# A minibinder interface on Protein yippee-like

The target was Protein yippee-like from Metazoa, possibly a single domain of it. Its site combined an exposed loop, a hydrophobic ridge formed by two strands and their turn, and several basic side chains.

Target sequence: MGRIFLEHPGGSRLFQCANCDTVLTNRGQLISTRFTGATGRAFLFNKVVNLNCSEVQDRVMLTGRHMVRDVSCKVCATKLGWIYEFATEDEQRYKEGHVILERALVSETDGIDDAHE

Starting minibinder, 94 residues: NDLLKDLKPKEVKVERDKDGNLVLIAKLKKKYLKYIDDFVLEVIKQNKKEIKEFLEPGEEADGYTMKVSPDGDYIEFIFTASKGNIIIRVEIIQ

Backbone model:
Amino acid sequence: MGRIFLEHPGGSRLFQCANCDTVLTNRGQLISTRFTGATGRAFLFNKVVNLNCSEVQDRVMLTGRHMVRDVSCKVCATKLGWIYEFATEDEQRYKEGHVILERALVSETDGIDDAHE
Amino acid sequence: NDLLKDLKPKEVKVERDKDGNLVLIAKLKKKYLKYIDDFVLEVIKQNKKEIKEFLEPGEEADGYTMKVSPDGDYIEFIFTASKGNIIIRVEIIQ
């Protein structure tokens, strides 16, 4: 029995890190599939767990200037996407506080009972 | 005032490369390199129609990589989109 427990996001239809299977979020948190990240298709999620975040970075995007943090898997450190901290354009503010996970870097699977290790 | 004029992209070339990527080519004076992000935003703003026509309806292509040419002659902002890449190539002059 380990002392460190990863958080379980709740719900069913979980998304996991494709590299190490760490659970990150669930389908109920999915806001949009119409995003594209550096590796291709990306998903915008409301809440994601088990991530490490970089320092805030200023980033040029096709939709304008944003402040973001890169996010990586807590377990394997694979970069998975970013979190929007601030959007300069009013029509882009709906992204703030939400997380991009790149589709190629996650996998969707059934729910897991998170009671043990 | 001269900064504002020099940071507005002039004669942005729009082309498609062999792989079908949308390529926007603009020139920036070396002395303004520290403002390259603002310059790229202006290139994007000036070419919103072409970029939007390349994107799928409702697509948000916010991920990119940045590449510097071996000789430093240009810097590319490479945005991945569903139909291919949107490449903003900034040629460094003077």
């Amino acid at each position: 029995m380990g002392r460190i427990f990863l958080e379980h996001p709740g719900g069913s239809r979980l998304f996991q890190c494709a590299n190490c299977d760490t659970v990150l979020t669930n389908r109920g948190q999915l806001i949009s599939t119409r995003f594209t990240g550096a590796t291709g298709r990306a998903f915008l999620f409301n809440k994601v767990v088990n991530l490490n975040c970089s320092e805030v970075q200023d980033r040029v995007m096709l939709t304008g200037r944003h402040m973001v943090r890169d996010v990586s898997c807590k377990v394997c450190a694979t970069k998975l996407g970013w979190i929007y901290e601030f959007a300069t354009e009013d029509e882009q503010r709906y992204k703030e506080g939400h997380v991009i996970l790149e589709r190629a870097l996650v996998s969707e699977t059934d729910g897991i009972d998170d009671a043990h290790e | 005032n001269d900064l504002l004029k020099d940071l507005k992209p002039k004669e942005v070339k729009v082309e498609r490369d062999k792989d079908g990527n949308l390529v926007l080519i603009a020139k920036l004076k070396k002395k303004y390199l520290k403002y390259i992000d603002d310059f790229v935003l202006e290139v994007i703003k000036q070419n919103k129609k072409e970029i939007k026509e390349f994107l799928e309806p409702g697509e948000e292509a916010d991920g990119y990589t940045m590449k510097v040419s071996p000789d430093g002659d240009y810097i590319e902002f490479i945005f991945t989109a569903s139909k291919g890449n949107i490449i903003i190539r900034v040629e460094i002059i003077q």

The binder began with helix 2 against target Val60 and Leu62, a loop alongside target Thr36, and strand 4 nearby. Every structure and outcome described here was computed rather than measured. Each design added binder mutations to the best sequence so far, called the working design.

## The binder loop and its neighboring helix

Design 1 changed glycine 63 to valine and was strongly disfavored by the calculation. Gly63 had made a backbone hydrogen bond with target Thr36, whereas valine pressed against target Gly37, Ala38 and Trp82. Binder Asp62 and Thr80 also lost bonds to the target backbone, suggesting that the added side chain displaced the loop.

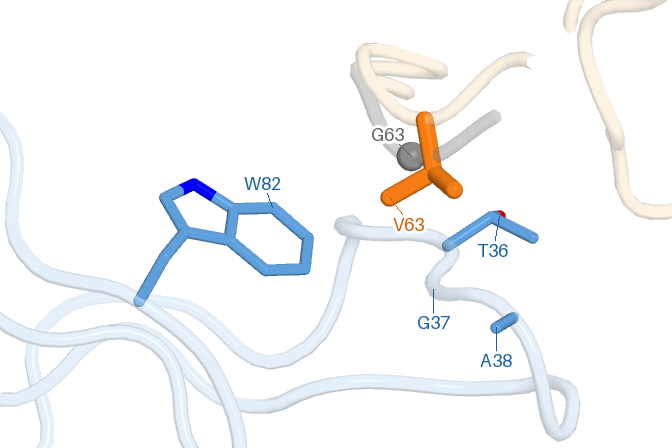
Glycine 63 (gray) to valine (orange), with target Thr36, Gly37, Ala38 and Trp82 in blue. The close-ups each come from a single predicted structure, whose polar contacts are dashed; the discussion ignores those that don't recur across predictions.

In design 2, isoleucine 44 to glycine, predicted affinity decreased. Ile44 had rested on target Leu62, but glycine made no lasting contact, probably leaving that leucine less buried. A new salt bridge from binder Lys48 to target Glu91 did not compensate.

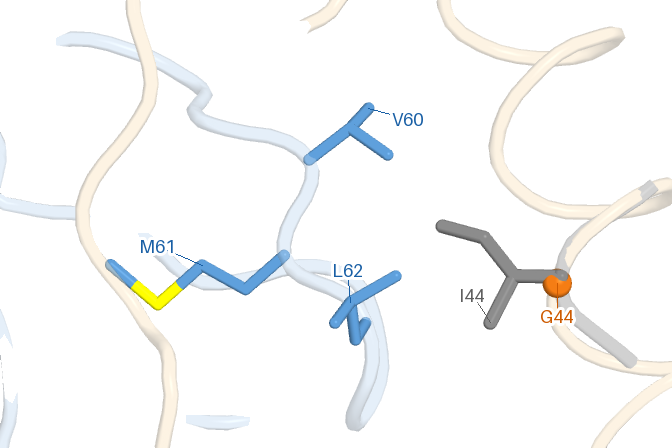
Isoleucine 44 to glycine, beside target Val60, Met61 and Leu62.

Design 3 combined valine 40 to methionine, glutamate 60 to aspartate and alanine 61 to lysine, and was a much poorer predicted binder. It could not be placed reliably on the target. Glu60 had reached target Tyr94 and Lys95, perhaps too far for aspartate, though no mutation was tested alone.

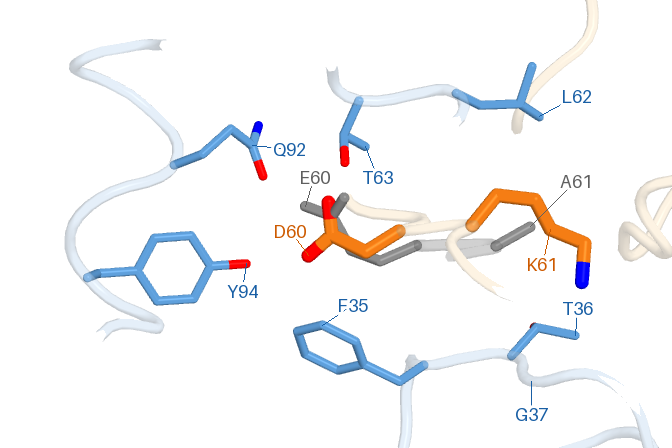
Glutamate 60 to aspartate and alanine 61 to lysine, near target Phe35, Thr36, Leu62 and Tyr94.

Design 4, with glutamate 11 to aspartate, aspartate 73 to lysine and phenylalanine 77 to tyrosine, left computed binding about the same. None of these positions steadily touched the target before or after, and the starting sequence remained the working design.

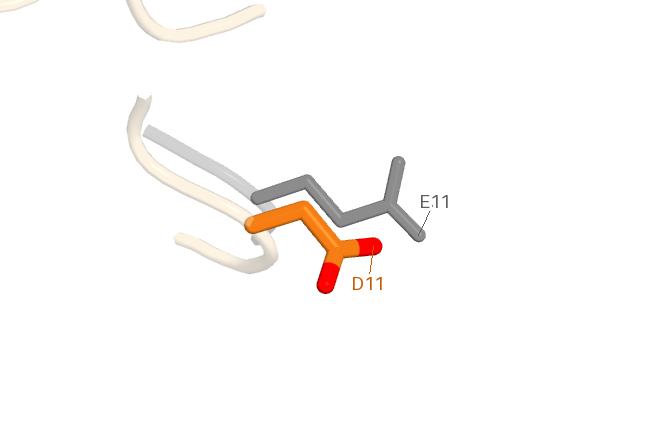
Glutamate 11 to aspartate, with no target residue near enough to draw.

With leucine 41 to phenylalanine, alanine 61 to isoleucine and tyrosine 64 to arginine in design 5, computed binding went down sharply. Phe41 kept leucine's partners, Ile61 leaned on target Thr36 and Leu62, and Arg64 gave up tyrosine's contact with target Arg59. Binder Asp37 and Val40 left target Val60, so extra bulk may have shifted the helix.

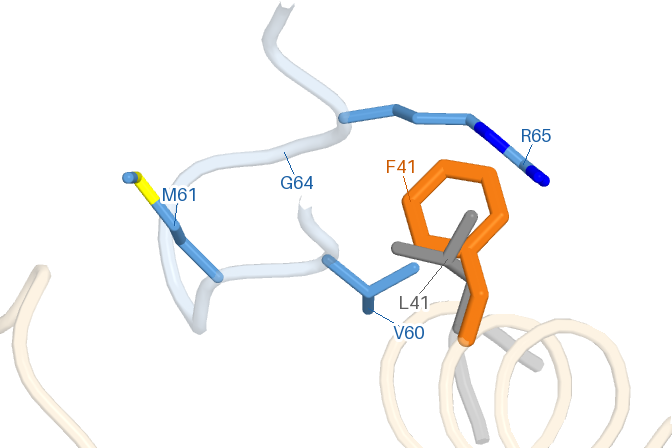
Leucine 41 to phenylalanine, with target Val60, Gly64 and Arg65.

## Around the target loop

Design 6, threonine 80 to proline, was favored by the calculation and became the working design. Thr80 had touched target Thr36 and Ala38 and hydrogen-bonded to the latter's backbone. Proline kept only the nonpolar contact with Ala38, so the contacts did not explain the gain.

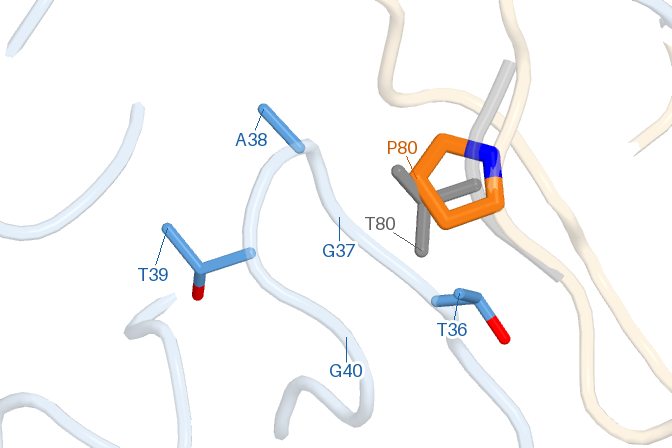
Threonine 80 to proline, beside target Thr36, Gly37 and Ala38.

Design 7 introduced leucine 41 to arginine, glycine 63 to isoleucine and proline 80 to lysine, and was predicted to destabilize the complex greatly. No dependable binding arrangement emerged. Isoleucine may have crowded the loop as valine apparently had, while binder Arg41 put positive charge where leucine had met target Arg65.

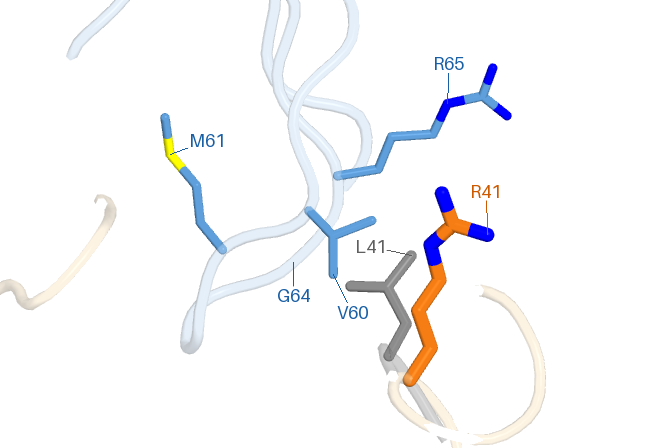
Leucine 41 to arginine, near target Val60, Gly64 and Arg65.

Proline 57 to glutamate, design 8, left predicted affinity essentially unchanged and was not kept. Both residues bonded to target Arg34 through their backbone, an interaction that need not depend on the side chain.

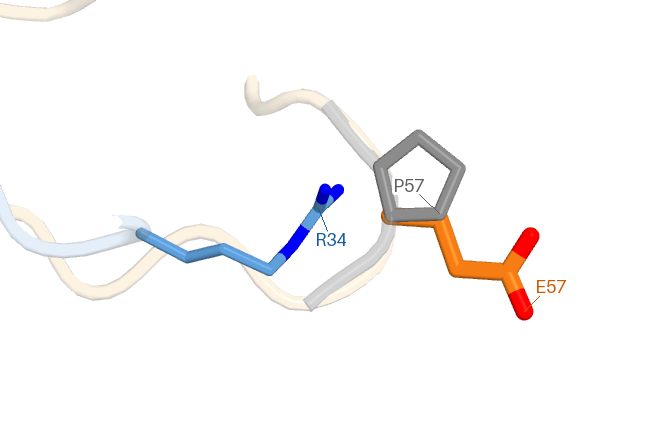
Proline 57 to glutamate, next to target Arg34.

Design 9 carried aspartate 38 to glutamate, glutamate 59 to asparagine and aspartate 62 to threonine, and predicted affinity fell steeply. The binder's position became uncertain. Previously, Asp38 had paired with target Arg65, Glu59 with target Thr36, and Asp62 with target Thr63, Tyr84 and Lys95. Neutral threonine could not preserve the salt bridge to Lys95, one plausible cause among several.

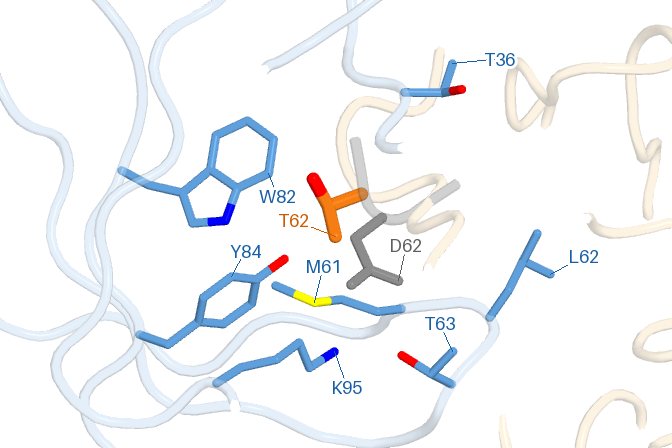
Aspartate 62 to threonine, among target Thr36, Thr63, Tyr84 and Lys95.

Aspartate 37 to glutamate, isoleucine 44 to arginine and glycine 63 to glutamine made design 10 a far poorer predicted binder. Its modelled placement was unreliable. Charge at the former contact with target Leu62 and bulk beside target Thr36 could both have contributed.

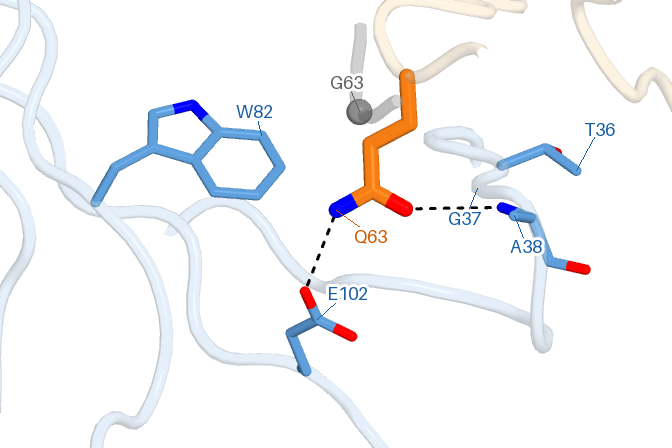
Glycine 63 to glutamine, with target Thr36, Gly37, Ala38 and Trp82.

## The hydrophobic ridge and the polar flanks

Design 11 joined aspartate 37 to serine, tyrosine 64 to serine and lysine 67 to arginine, and computed binding went up. All three entered the working design. Tyr64 had lain against target Arg59 and Val60, whereas Ser64 hydrogen-bonded to that valine's backbone, and binder Phe79 gained contact with the same valine. Ser37 only grazed the target but removed a negative charge that had started near target Asp58, while Arg67 made no steady contact. Either serine might have helped.

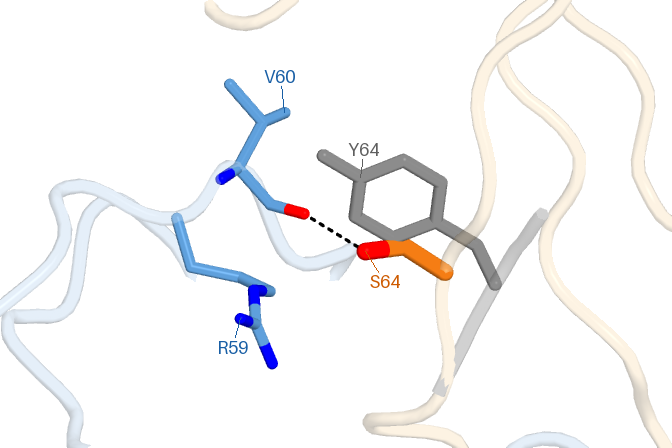
Tyrosine 64 to serine, beside target Arg59 and Val60.

Design 12, isoleucine 44 to tyrosine, was heavily disfavored by the calculation. Tyrosine still met target Leu62, but binder Ile51 lost that leucine and binder Leu41 lost target Arg65. The larger ring seemed to disturb its neighbors' fit.

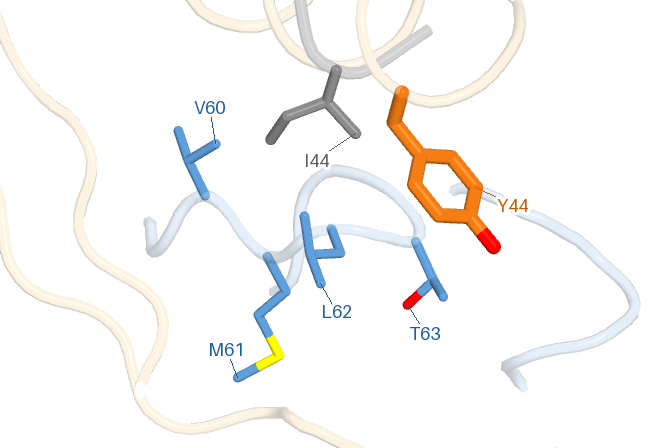
Isoleucine 44 to tyrosine, near target Val60, Leu62 and Thr63.

In design 13, serine 37 to phenylalanine, glutamate 59 to aspartate and serine 64 to aspartate greatly decreased predicted affinity. Phe37 covered target Asp58, Val60 and Arg65, and salt bridges linked Asp59 to target Arg34 and Arg41, and Asp64 to target Arg59. The former hydrogen bonds to target Thr36 and Val60 disappeared and may have mattered more, but the contacts offered no clear explanation.

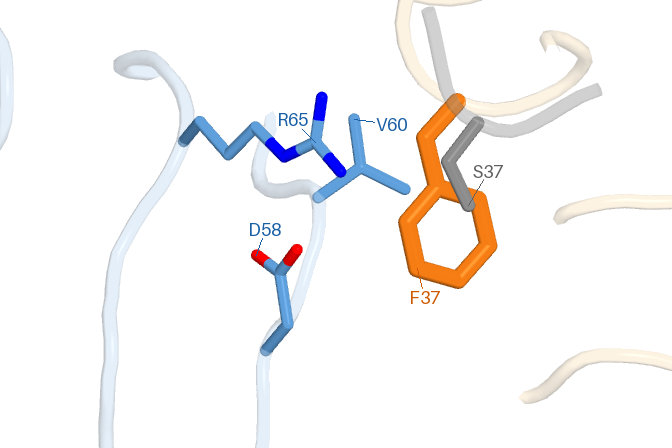
Serine 37 to phenylalanine, with target Asp58, Val60 and Arg65.

Design 14 changed glutamate 59 to tyrosine, and computed binding stayed level. Tyrosine traded the hydrogen bond to target Thr36 for one to target Arg41 and lay against target Arg34 and Phe35. This apparently even exchange was not carried forward.

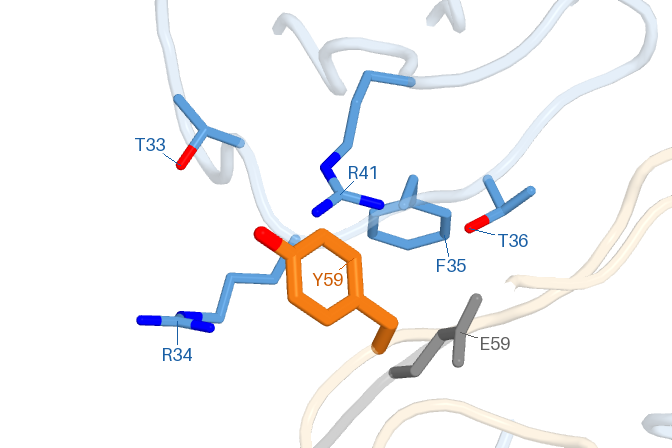
Glutamate 59 to tyrosine, among target Arg34, Phe35, Thr36 and Arg41.

Leucine 41 to tyrosine, design 15, was predicted to destabilize the complex. Leucine had spanned target Val60, Gly64 and Arg65, while tyrosine touched only Gly64. The longer, polar-tipped ring probably fitted this surface less well.

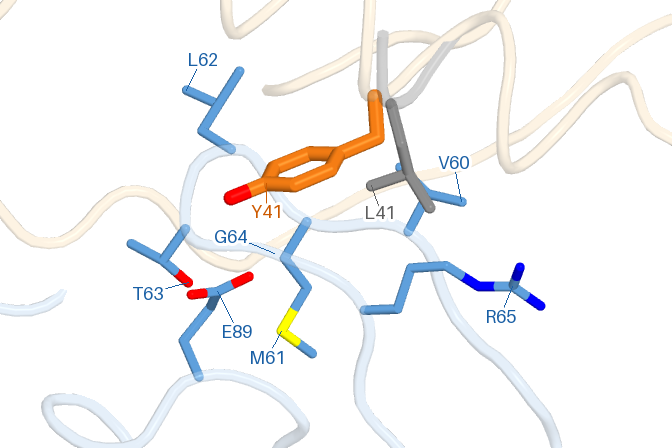
Leucine 41 to tyrosine, beside target Val60, Gly64 and Arg65.

Design 16 combined proline 57 to aspartate, glycine 63 to leucine and proline 80 to histidine, and computed binding dropped sharply. Asp57 bonded through its backbone to target Arg34, and His80 lost proline's contact with target Ala38. Leu63 met target Gly37, Ala38 and Trp82, while binder positions 62 and 63 lost their backbone bonds to target Thr36. This echoed design 1 and again suggested crowding.

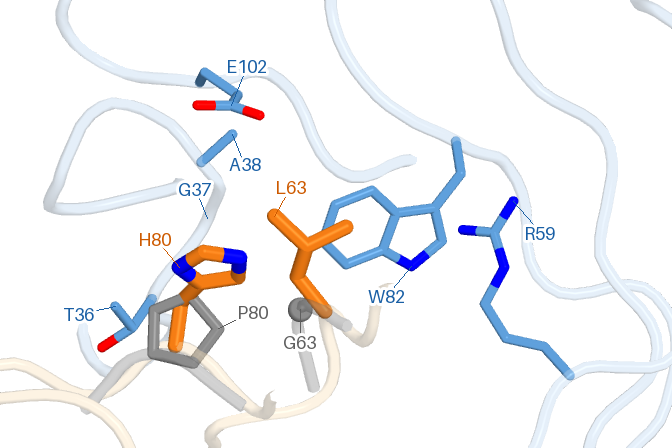
Glycine 63 to leucine and proline 80 to histidine, near target Thr36, Gly37, Ala38 and Trp82.

## Binder strands 4 and 5

Design 17, with phenylalanine 77 to tyrosine, phenylalanine 79 to leucine and asparagine 85 to proline, was a better predicted binder and became the working design. Tyr77 stayed on target Val60, and position 85 remained out of steady contact. Phe79 had touched target Val60, Met61 and Leu62, whereas Leu79 touched only Leu62. Elsewhere, binder Ala61 gained a backbone hydrogen bond with that leucine, and binder Val40 and Glu60 regained target Val60 and Lys95, respectively. The smaller Leu79 may have let the loop settle, although its effect was not isolated.

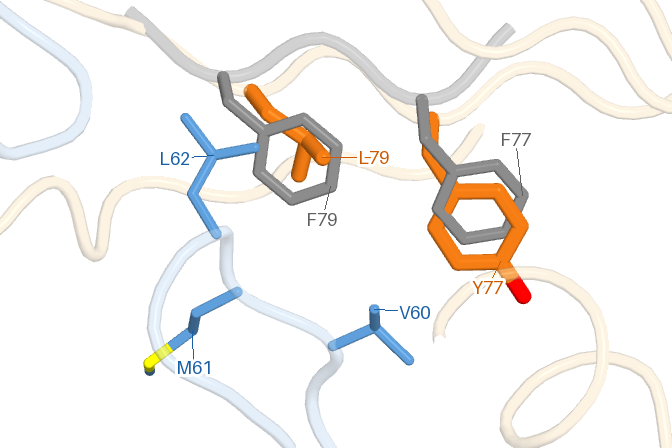
Phenylalanine 79 to leucine and phenylalanine 77 to tyrosine, with target Val60, Met61 and Leu62.

Serine 82 to threonine in design 18 made no appreciable difference to predicted affinity and was not retained. Both side chains merely brushed target Thr36.

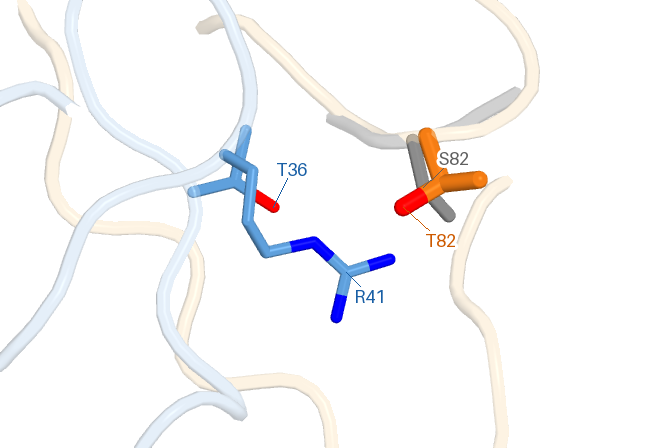
Serine 82 to threonine, near target Thr36 and Arg41.

Design 19 changed isoleucine 86 to arginine and was strongly disfavored by the calculation. Both residues contacted target Leu62, so the contacts alone did not explain the drop. Placing a charge in a hydrophobic cluster was a likely cost.

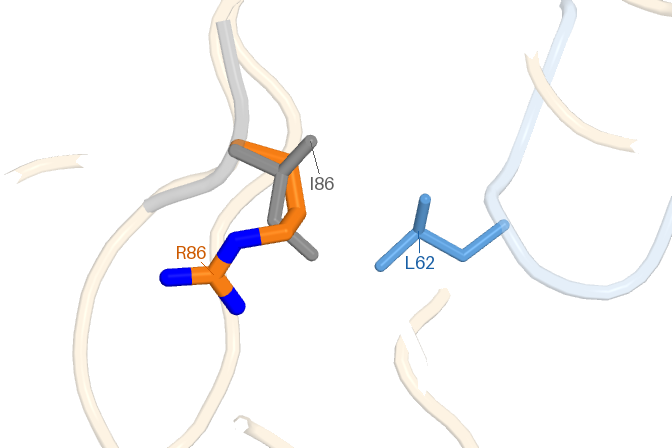
Isoleucine 86 to arginine, beside target Leu62.

## The whole interface

Design 17 was the best overall and a far better predicted binder than the start. It carried the new residues Ser37, Ser64, Arg67, Tyr77, Leu79, Pro80 and Pro85.

Final sequence: NDLLKDLKPKEVKVERDKDGNLVLIAKLKKKYLKYISDFVLEVIKQNKKEIKEFLEPGEEADGSTMRVSPDGDYIEYILPASKGPIIIRVEIIQ

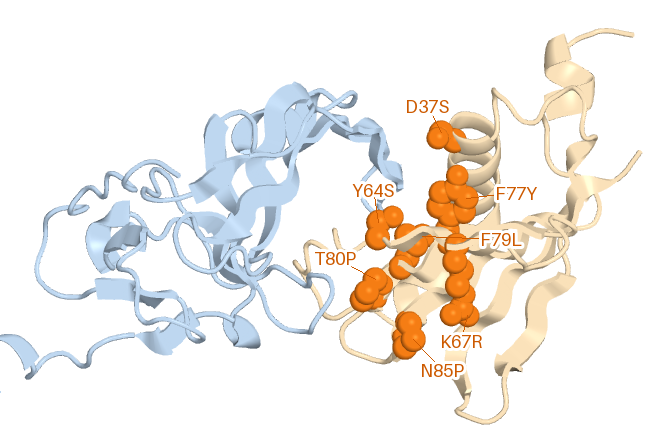
The final complex, with the target pale blue, the binder pale orange and side chains that differ from the start as orange spheres.

The predictions favored a binder loop lying close enough to pair its backbone with target Arg34, Thr36 and Leu62. Glycine suited binder position 63, since every design replacing it fared far worse. Acidic binder Glu60 and Asp62 engaged target Lys95 and nearby hydroxyl groups, and small, polar Ser64 reached the backbone of target Val60, though these positions were only mutated in combinations.

On the ridge, the predictions favored aliphatic side chains: binder Ile44, Ile51, Leu79 and Ile86 around target Leu62, and binder Val40 and Leu41 on target Val60. Binder Asp38 supplied a salt bridge to target Arg65, proline was preferred to threonine at binder position 80, and positions 57, 59 and 82 each tolerated a substitution. The changes to avoid in the binder, by these predictions, were a larger residue at 63, tyrosine at 41 or 44, glycine at 44, and arginine in the hydrophobic cluster.